Mutating a minibinder against a bacterial 5'-nucleotidase

The starting design is a 72-residue minibinder that lays a short strand and a pair of helices against a 5'-nucleotidase from Pseudomonadota.

Target sequence: MRIAFDFDGVIADDSSEQVYKESGLSAFIENEENLANQPANIGPLHKLLKELSTLQKEEIKYQSQNSDYKSRLRLSIVTARNAPAHKRVINSLRAWGIDTINEAFFLGGIEKRRVLEILNPHIFFDDQVTHLEKTADSIASVHIPFGIANKKLDLADQKTPTTADSY

Starting binder: NNDDDDVKDIKIYFKPSNENLDEAIELFKYLLEKTSDPDLYKILKIIYRKLEKHKKKVELDESLSKIIKKKQ

Structure prediction before any mutation:
């Protein structure tokens, strides 16, 4: 079973995305480089990823004692982050004790759909509807409505953000 | 309409084949039985119910397709 997660707004909160929205890409990169060794703030699915990683560790232990057992669970991170902001993702996962992630894809301007079509996960989690509408052809795609408190103000000028929001 | 929709507006966009739904349903059922965190439990319950509902819909559609093919 393959499960894929976005990072910002899903595993981590949206605080880094707020820097991007308020101050642009250069400020985002500088902020994430300055905080590269500080774990990101916990997001709504952090605990889910932690439990899945614990289950993977149980599989690894069982397989070490039962060589015919094949691992059933694979976990992937699929994020619009690129270098150098990728360092904080890796360091956050390490600090949280989530060391069993099978793949991490730092896409920048590449559409998530392109990687997800190759990866073909059973289920994918993202907080942005625009990422999910484009991936929905063959993948169960879960919208996590994180940041609900901001929905009243309607950022109408951002109804369809493109991959240009990443590098 | 449901009280367990407090984490309201979690949506799943389905266009999948059935082939992988059974494994997903099994995993989320296991996680529901194991977790004691109430916030995670609510999220898992919604995901599990939506997967189950979609599986039932696909099984019904397949059954109807077999009936139609037999009449041809």
């Amino acid at each position: 079973m393959r499960i894929a997660f976005d990072f910002d707004g899903v595993i981590a909160d949206d605080s880094s995305e707020q820097v991007y929205k308020e101050s642009g890409l250069s400020a985002f990169i500088e902020n994430e480089e300055n905080l590269a060794n500080q774990p990101a703030n916990i997001g709504p699915l952090h605990k889910l990823l932690k439990e899945l990683s614990t289950l993977q560790k149980e599989e690894i232990k069982y397989q070490s004692q039962n060589s015919d057992y094949k691992s059933r669970l694979r976990l992937s991170i699929v994020t619009a982050r690129n270098a150098p902001a990728h360092k904080r993702v890796i360091n956050s996962l390490r600090a949280w004790g989530i060391d069993t992630i099978n793949e991490a894809f730092f896409l920048g301007g590449i559409e998530k759909r392109r990687v997800l079509e190759i990866l073909n996960p059973h289920i994918f989690f993202d907080d942005q509807v625009t990422h999910l509408e484009k991936t929905a052809d063959s993948i169960a795609s879960v919208h996590i409505p994180f940041g609900i408190a901001n929905k009243k103000l309607d950022l109408a000028d951002q109804k369809t953000p493109t991959t240009a929001d990443s590098y | 309409n449901n009280d367990d929709d407090d984490v309201k507006d979690i949506k799943i966009y389905f266009k999948p084949s059935n082939e992988n739904l059974d494994e997903a349903i099994e995993l989320f059922k296991y996680l529901l039985e194991k977790t004691s965190d109430p916030d995670l439990y609510k999220i898992l319950k919604i995901i599990y119910r939506k997967l189950e509902k979609h599986k039932k819909k696909v099984e019904l559609d397949e059954s109807l397709s077999k009936i139609i093919k037999k009449k041809q």

The binder's strand, Lys11 to Tyr13, pairs backbone to backbone with the target strand at Ser141 and His143. Its second helix lies across target Met1, Leu52, Leu55 and His122, and its third meets target Leu45, Lys47, Leu48 and Phe125. All structures and binding effects here come from computation, not measurement. Each variant is made from, and compared with, the best design so far, called the parent.

1. D6Y is predicted to bind more tightly. Asp6, in the binder's first helix, has no lasting contact, whereas tyrosine packs against target Pro44, Ile144, Pro145 and Phe146, and binder Ile10 now reaches Ile144 too. A broad ring probably suits this nonpolar patch much better than a short, charged side chain. This variant becomes the parent.

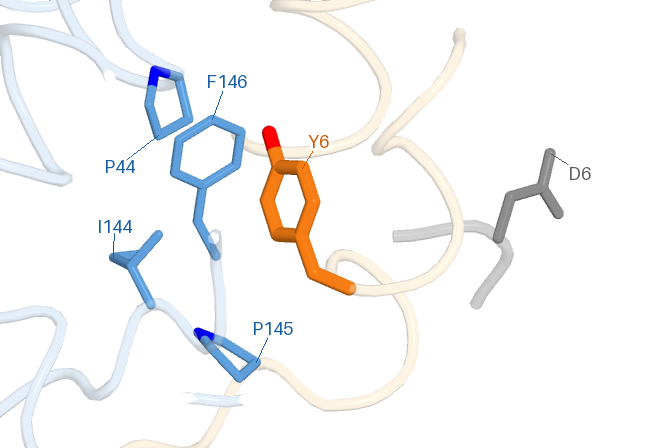
D6Y by target Pro44, Ile144, Pro145 and Phe146, with the old binder laid onto the new pose, the old side chain gray, the new one orange and target residues blue. Dashes in these pictures mark polar contacts in a single prediction; only those that persist from model to model count as bonds in the text.

2. D3Y/K34R leaves predicted binding essentially unchanged. Asp3 only grazes target Phe146, and Tyr3 finds no stable partner. In the second helix, Lys34 has no regular contact, while Arg34 forms salt bridges with target Glu51 and Glu58 and rests on Leu55. The contacts do not explain why this brings no net gain. The parent stays.

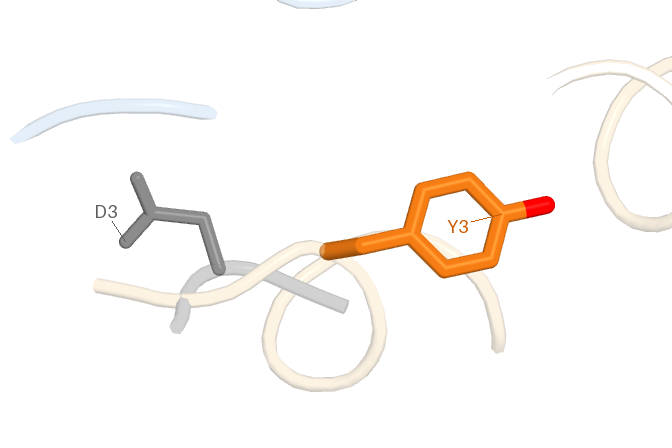
D3Y, with the old binder laid onto the new pose and no target residue near enough to draw.

3. D3Y/F14K is computed to be unfavorable. Tyr3 does reach target Phe146 this time. Just past the binder's strand, Lys14 trades phenylalanine's packing on target Ala140 for a salt bridge to Asp137 and hydrogen bonds to the backbone of Thr135 and Ser141. Meanwhile binder Lys15 leaves target Asp137, and binder Ala24 leaves target Met1. Neither mutation is kept.

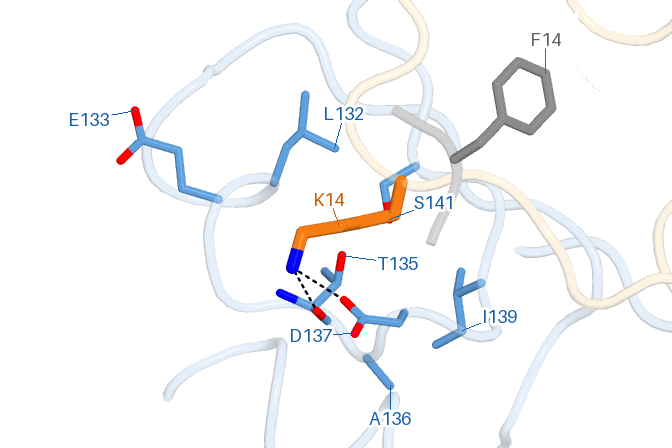
F14K among target Leu132, Glu133, Thr135, Asp137 and Ser141.

4. With F14K alone, the binder is predicted to bind more weakly. The lysine again gives up target Ala140, here hydrogen-bonding to the backbone of Glu133 and lying against Ser141. Binder Lys15 and Ala24 lose the same contacts as before. In this background, the new polar interactions apparently do not repay those losses, and the parent is retained.

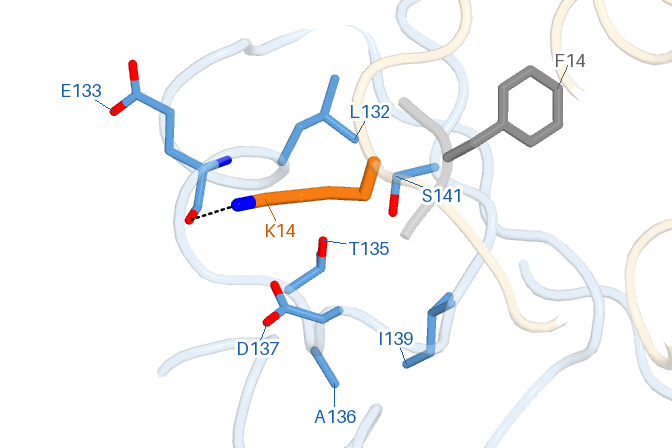
F14K beside target Glu133, Thr135, Asp137 and Ser141.

5. Y13Q/L27F also comes out as unfavorable in the computation. Gln13 preserves the backbone bond to target Ser141 but loses tyrosine's packing there. In the second helix, Phe27 extends leucine's contact with target Leu52 to Met1, Ile3, Leu55 and Leu73. Either the missing ring at 13 or crowding at 27 could be responsible, and the pair is dropped.

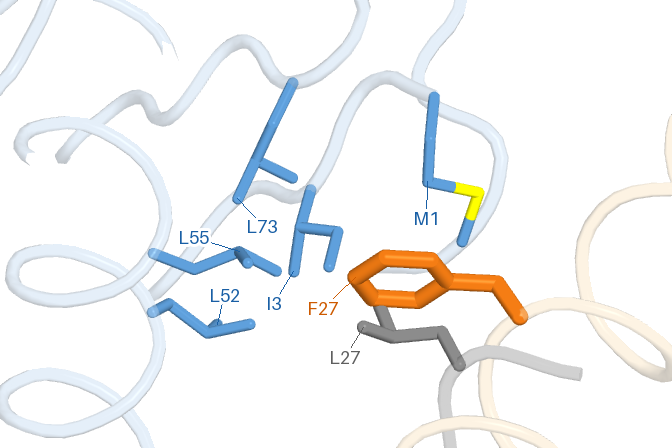
L27F amid target Met1, Ile3, Leu52, Leu55 and Leu73.

6. I10L/K11R/A24R/I47Y is predicted to bind far more weakly, and the complex cannot be modelled reliably. In the parent, Ile10 touches target Ile144, Lys11 pairs with His143, Ala24 meets Met1 and Ile47 meets Phe125. Larger, more polar residues at 24 and 47 may fit their largely nonpolar surroundings poorly, but no single mutation can be blamed. All are discarded.

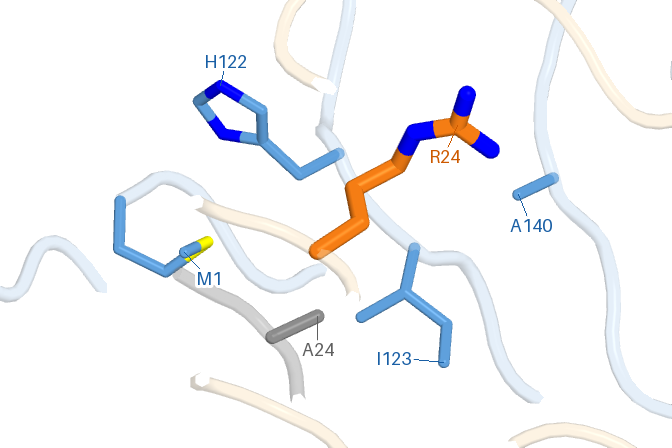
A24R near target Met1, His122, Ile123 and Ala140.

7. F14K/A24I is computed to be favorable. Lys14 leaves target Ala140 to hydrogen-bond with the backbone of Leu132, Glu133, Thr135 and Ser141 and form a salt bridge with Asp137. In the second helix, Ile24 packs on target His122, where alanine touched Met1. Only A24I separates this from variant 4, so isoleucine makes the difference in the presence of Lys14, perhaps by seating the helix so that the loop fits better. Both mutations pass into the new parent.

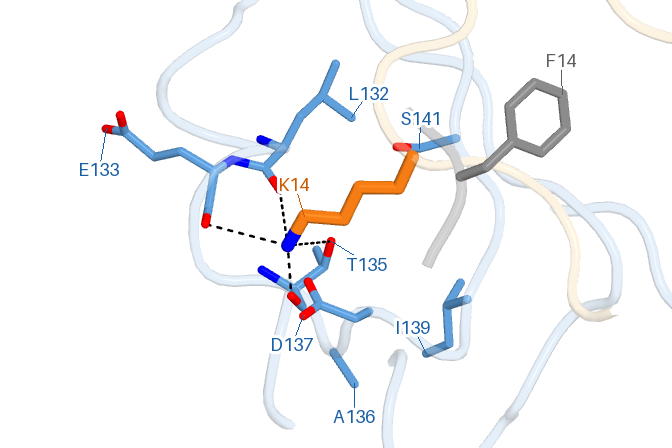
F14K alongside target Leu132, Glu133, Thr135, Asp137 and Ser141.

8. For Y13I/K14A/F28Y/Y30P, the computed effect is strongly unfavorable, with no dependable binding mode. The mutations remove the ring lying on target Val129, Leu132 and Glu133, strip away the lysine's side-chain bonds, and alter the second-helix residues that meet target Phe125 and Leu55. Proline may also disrupt that helix, though the causes cannot be separated. The parent stands.

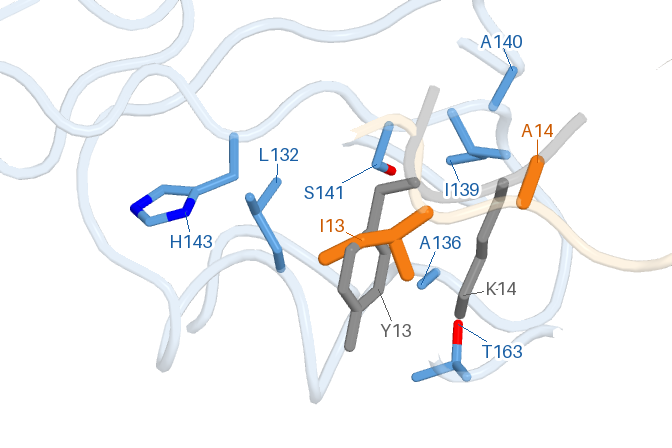
Y13I and K14A near target Leu132, Ala136, Ile139, Ala140 and Ser141.

9. Y13E is predicted to bind more weakly. Glutamate keeps the backbone pairing with target Ser141 and still touches Val129 and Leu132, but exchanges Glu133 for His143. Next door, binder Lys14 loses its hydrogen bonds to target Leu132 and Ser141. A carboxylate is probably a poor substitute for a ring on this partly nonpolar surface, consistent with variant 5. Tyr13 stays.

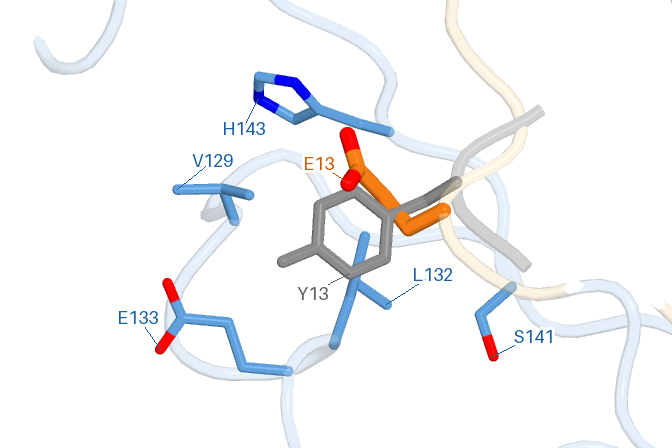
Y13E with target Val129, Leu132, Glu133, Ser141 and His143.

10. Much weaker binding is predicted for E23F/T35N. Glu23, in the second helix, only brushes target Met1 and His122, while Phe23 packs on Met1. In the following loop, Asn35 fails to keep threonine's hydrogen bond to target Glu51. Binder Lys14 also sheds some bonds, and binder Ile47 leaves target Val142. These changes do not clearly account for so large a drop, and neither mutation is retained.

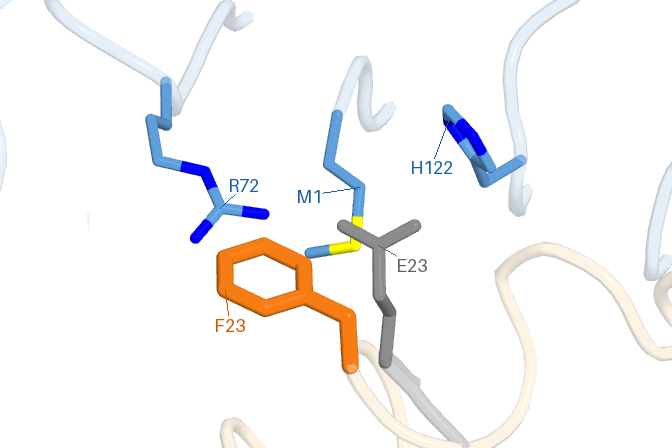
E23F next to target Met1, Arg72 and His122.

11. K11T/L51F is computed to be about neutral. Thr11 maintains the backbone bond to target His143, as one might expect of a residue that favors strands. In the third helix, Phe51 reaches target Ile123 and Val142, where leucine has no consistent contact. Binder Ile47 loses Val142, however, and binder Thr35 loses its bond to target Glu51, so gains and losses may cancel. The parent is unchanged.

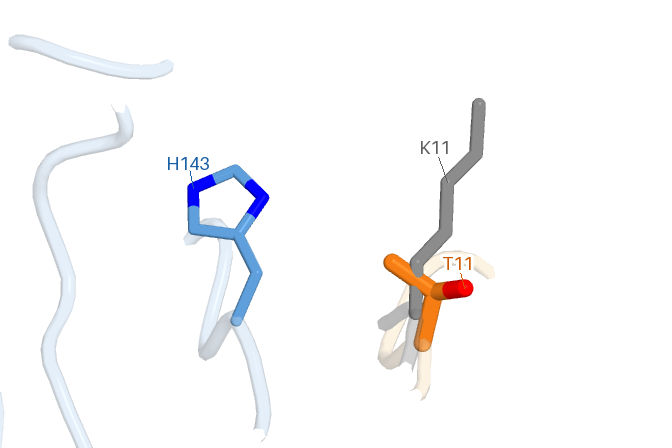
K11T opposite target His143.

12. K11T/T35R is predicted to bind more weakly. Thr11 again preserves the strand pairing, and Arg35 replaces threonine's hydrogen bond to target Glu51 with a salt bridge, while binder Ile47 slips off target Val142. Both replacements of Thr35 have now accompanied a decline, which hints that this loop prefers threonine, although neither was tested alone. The variant is set aside.

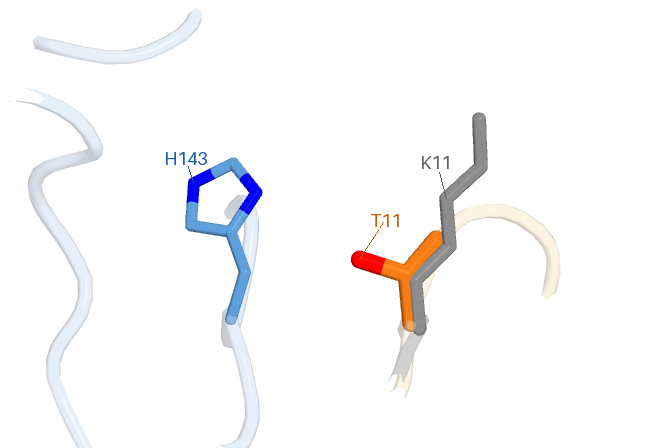
K11T facing target His143.

13. The Y6E/D37E pair is computed to be unfavorable. Glu37, in the loop before the third helix, keeps aspartate's salt bridge to target Lys47. Glu6, however, abandons target Pro44, Ile144, Pro145 and Phe146, and binder Ile10 comes away from the same patch. This nearly reverses variant 1, making the lost ring the likely cause. The parent keeps Tyr6 and Asp37.

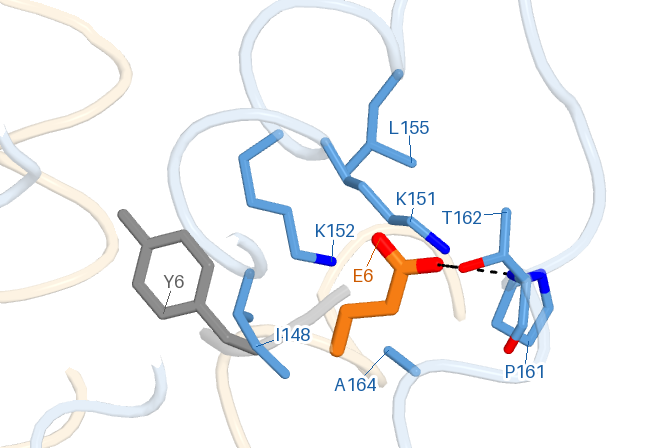
Y6E, with the old binder laid onto the new pose, near target Ile148, Lys151, Lys152 and Leu155.

14. D9F/K11V is predicted to bind far more weakly. At the end of the first helix, Asp9 skims target Pro145, and Phe9 does little more against His143 and Pro145. Val11 retains the backbone bond to His143, while binder Lys14 loses its bond to target Leu132. Such small changes leave the size of the effect unexplained, though exposed hydrophobic side chains may contribute. The pair is not carried forward.

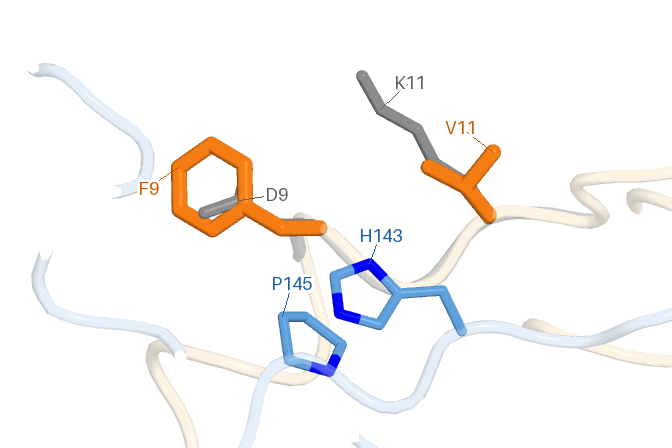
K11V and D9F beside target His143 and Pro145.

15. N20A is computed to be unfavorable. Early in the second helix, alanine still touches target His122, as asparagine does, but binder Lys14 loses its bonds to the backbone of target Leu132 and Glu133. The asparagine may help position the preceding loop, an indirect role that its own contact would not reveal. Asn20 remains.

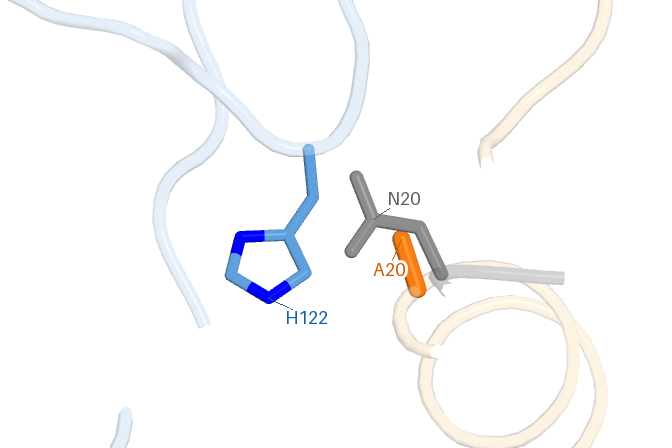
N20A against target His122.

16. D3Y/K11T/K34R/D39E is predicted to bind more tightly. Tyr3 packs on target Phe146, which aspartate only grazes, and Thr11 keeps the pairing with His143. Positions 34 and 39 previously lacked regular partners. Now Arg34 bridges target Glu51 and Glu58 while lying on Leu55, and Glu39, in the third helix, forms a salt bridge with target Lys47. Binder Asp9 also gains one with target Lys152. This comparison cannot divide the credit, and the whole set enters the new parent.

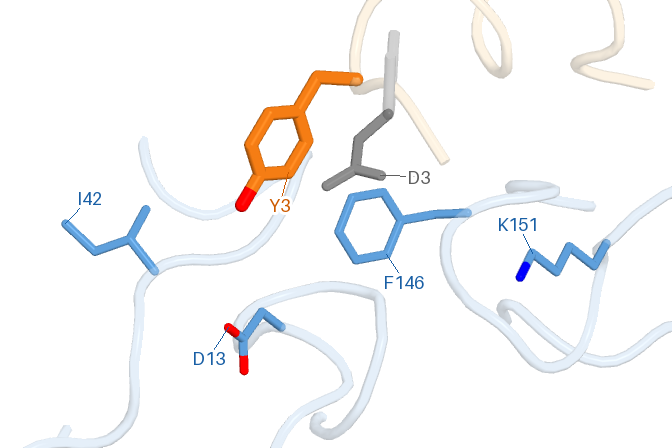
D3Y near target Asp13, Ile42, Phe146 and Lys151.

17. Reverting with R34K is computed to be unfavorable. Lysine holds neither of the salt bridges to target Glu51 and Glu58, nor the contact with Leu55. Since the charge is the same, arginine's reach and broad guanidinium group probably matter. Arg34 is kept, although variant 2 suggests that its benefit depends on the surrounding sequence.

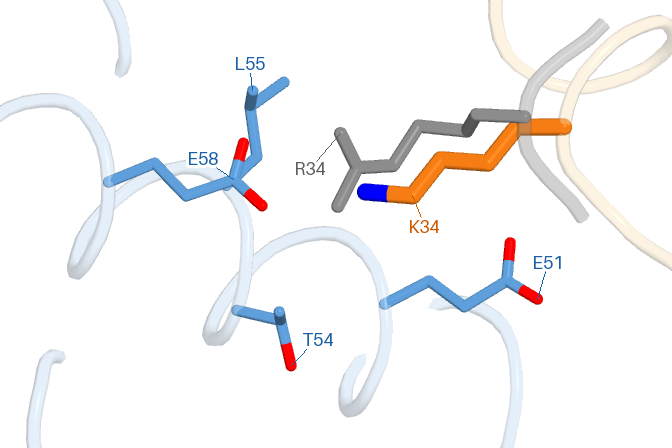
R34K across from target Glu51, Thr54, Leu55 and Glu58.

18. I12V is predicted to bind much more weakly. Ile12, in the middle of the binder's strand, packs on target Val142, whereas valine scarcely reaches Ser141 or Val142. Binder Lys14 also loses its packing on target Thr135 and Asp137, and binder Lys15 its backbone bond to Asp137. Removing a single methylene seems to loosen both the strand and the loop beyond it, so Ile12 stays.

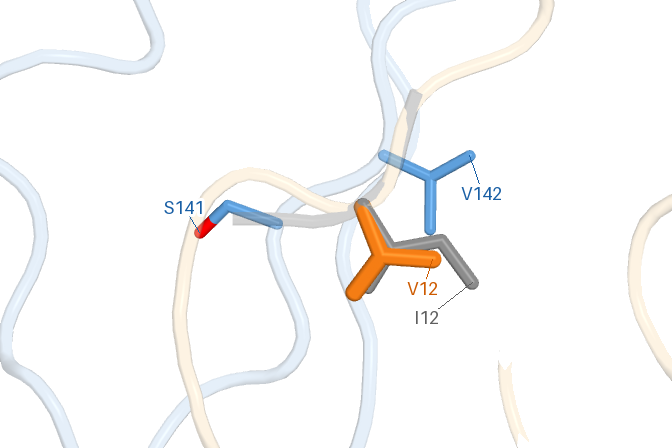
I12V by target Ser141 and Val142.

The best design overall is variant 16, which carries D3Y/D6Y/K11T/F14K/A24I/K34R/D39E. It is predicted to bind far more tightly than the starting design, with a confidently modelled interface.

Final binder: NNYDDYVKDITIYKKPSNENLDEIIELFKYLLERTSDPELYKILKIIYRKLEKHKKKVELDESLSKIIKKKQ

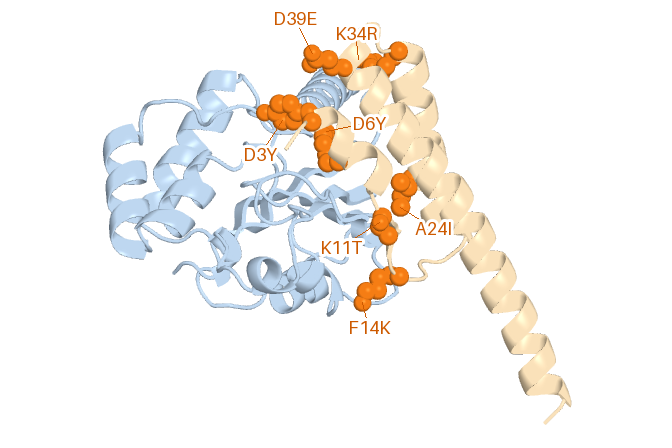
The whole final complex, with the target pale blue, the binder pale orange and side chains that differ from the start as orange spheres.

For this target, the predictions favor a binder strand paired with target Ser141 and His143, with isoleucine at binder position 12 against Val142 and tyrosine at 13 against Leu132. An aromatic ring at binder position 6 should cover the target's Pro44 and Ile144–Phe146 patch. Along the second helix, they favor Asn20 and Ile24 beside target His122, and binder Lys14 helps only in a variant that also has Ile24. The binder's Leu27, Phe28, Tyr30, Leu31, Leu40 and Ile43 supply further packing, though none is tested individually.

Among charged contacts, the predictions favor arginine at binder position 34, facing target Glu51 and Glu58. Acidic residues at 37 and 39 complement target Lys47, with less direct evidence of benefit. They argue against acids at binder positions 6 and 13, smaller side chains at 12 and 20, and, more tentatively, proline in the second helix, replacing Thr35, or adding hydrophobic bulk at 9 or 23.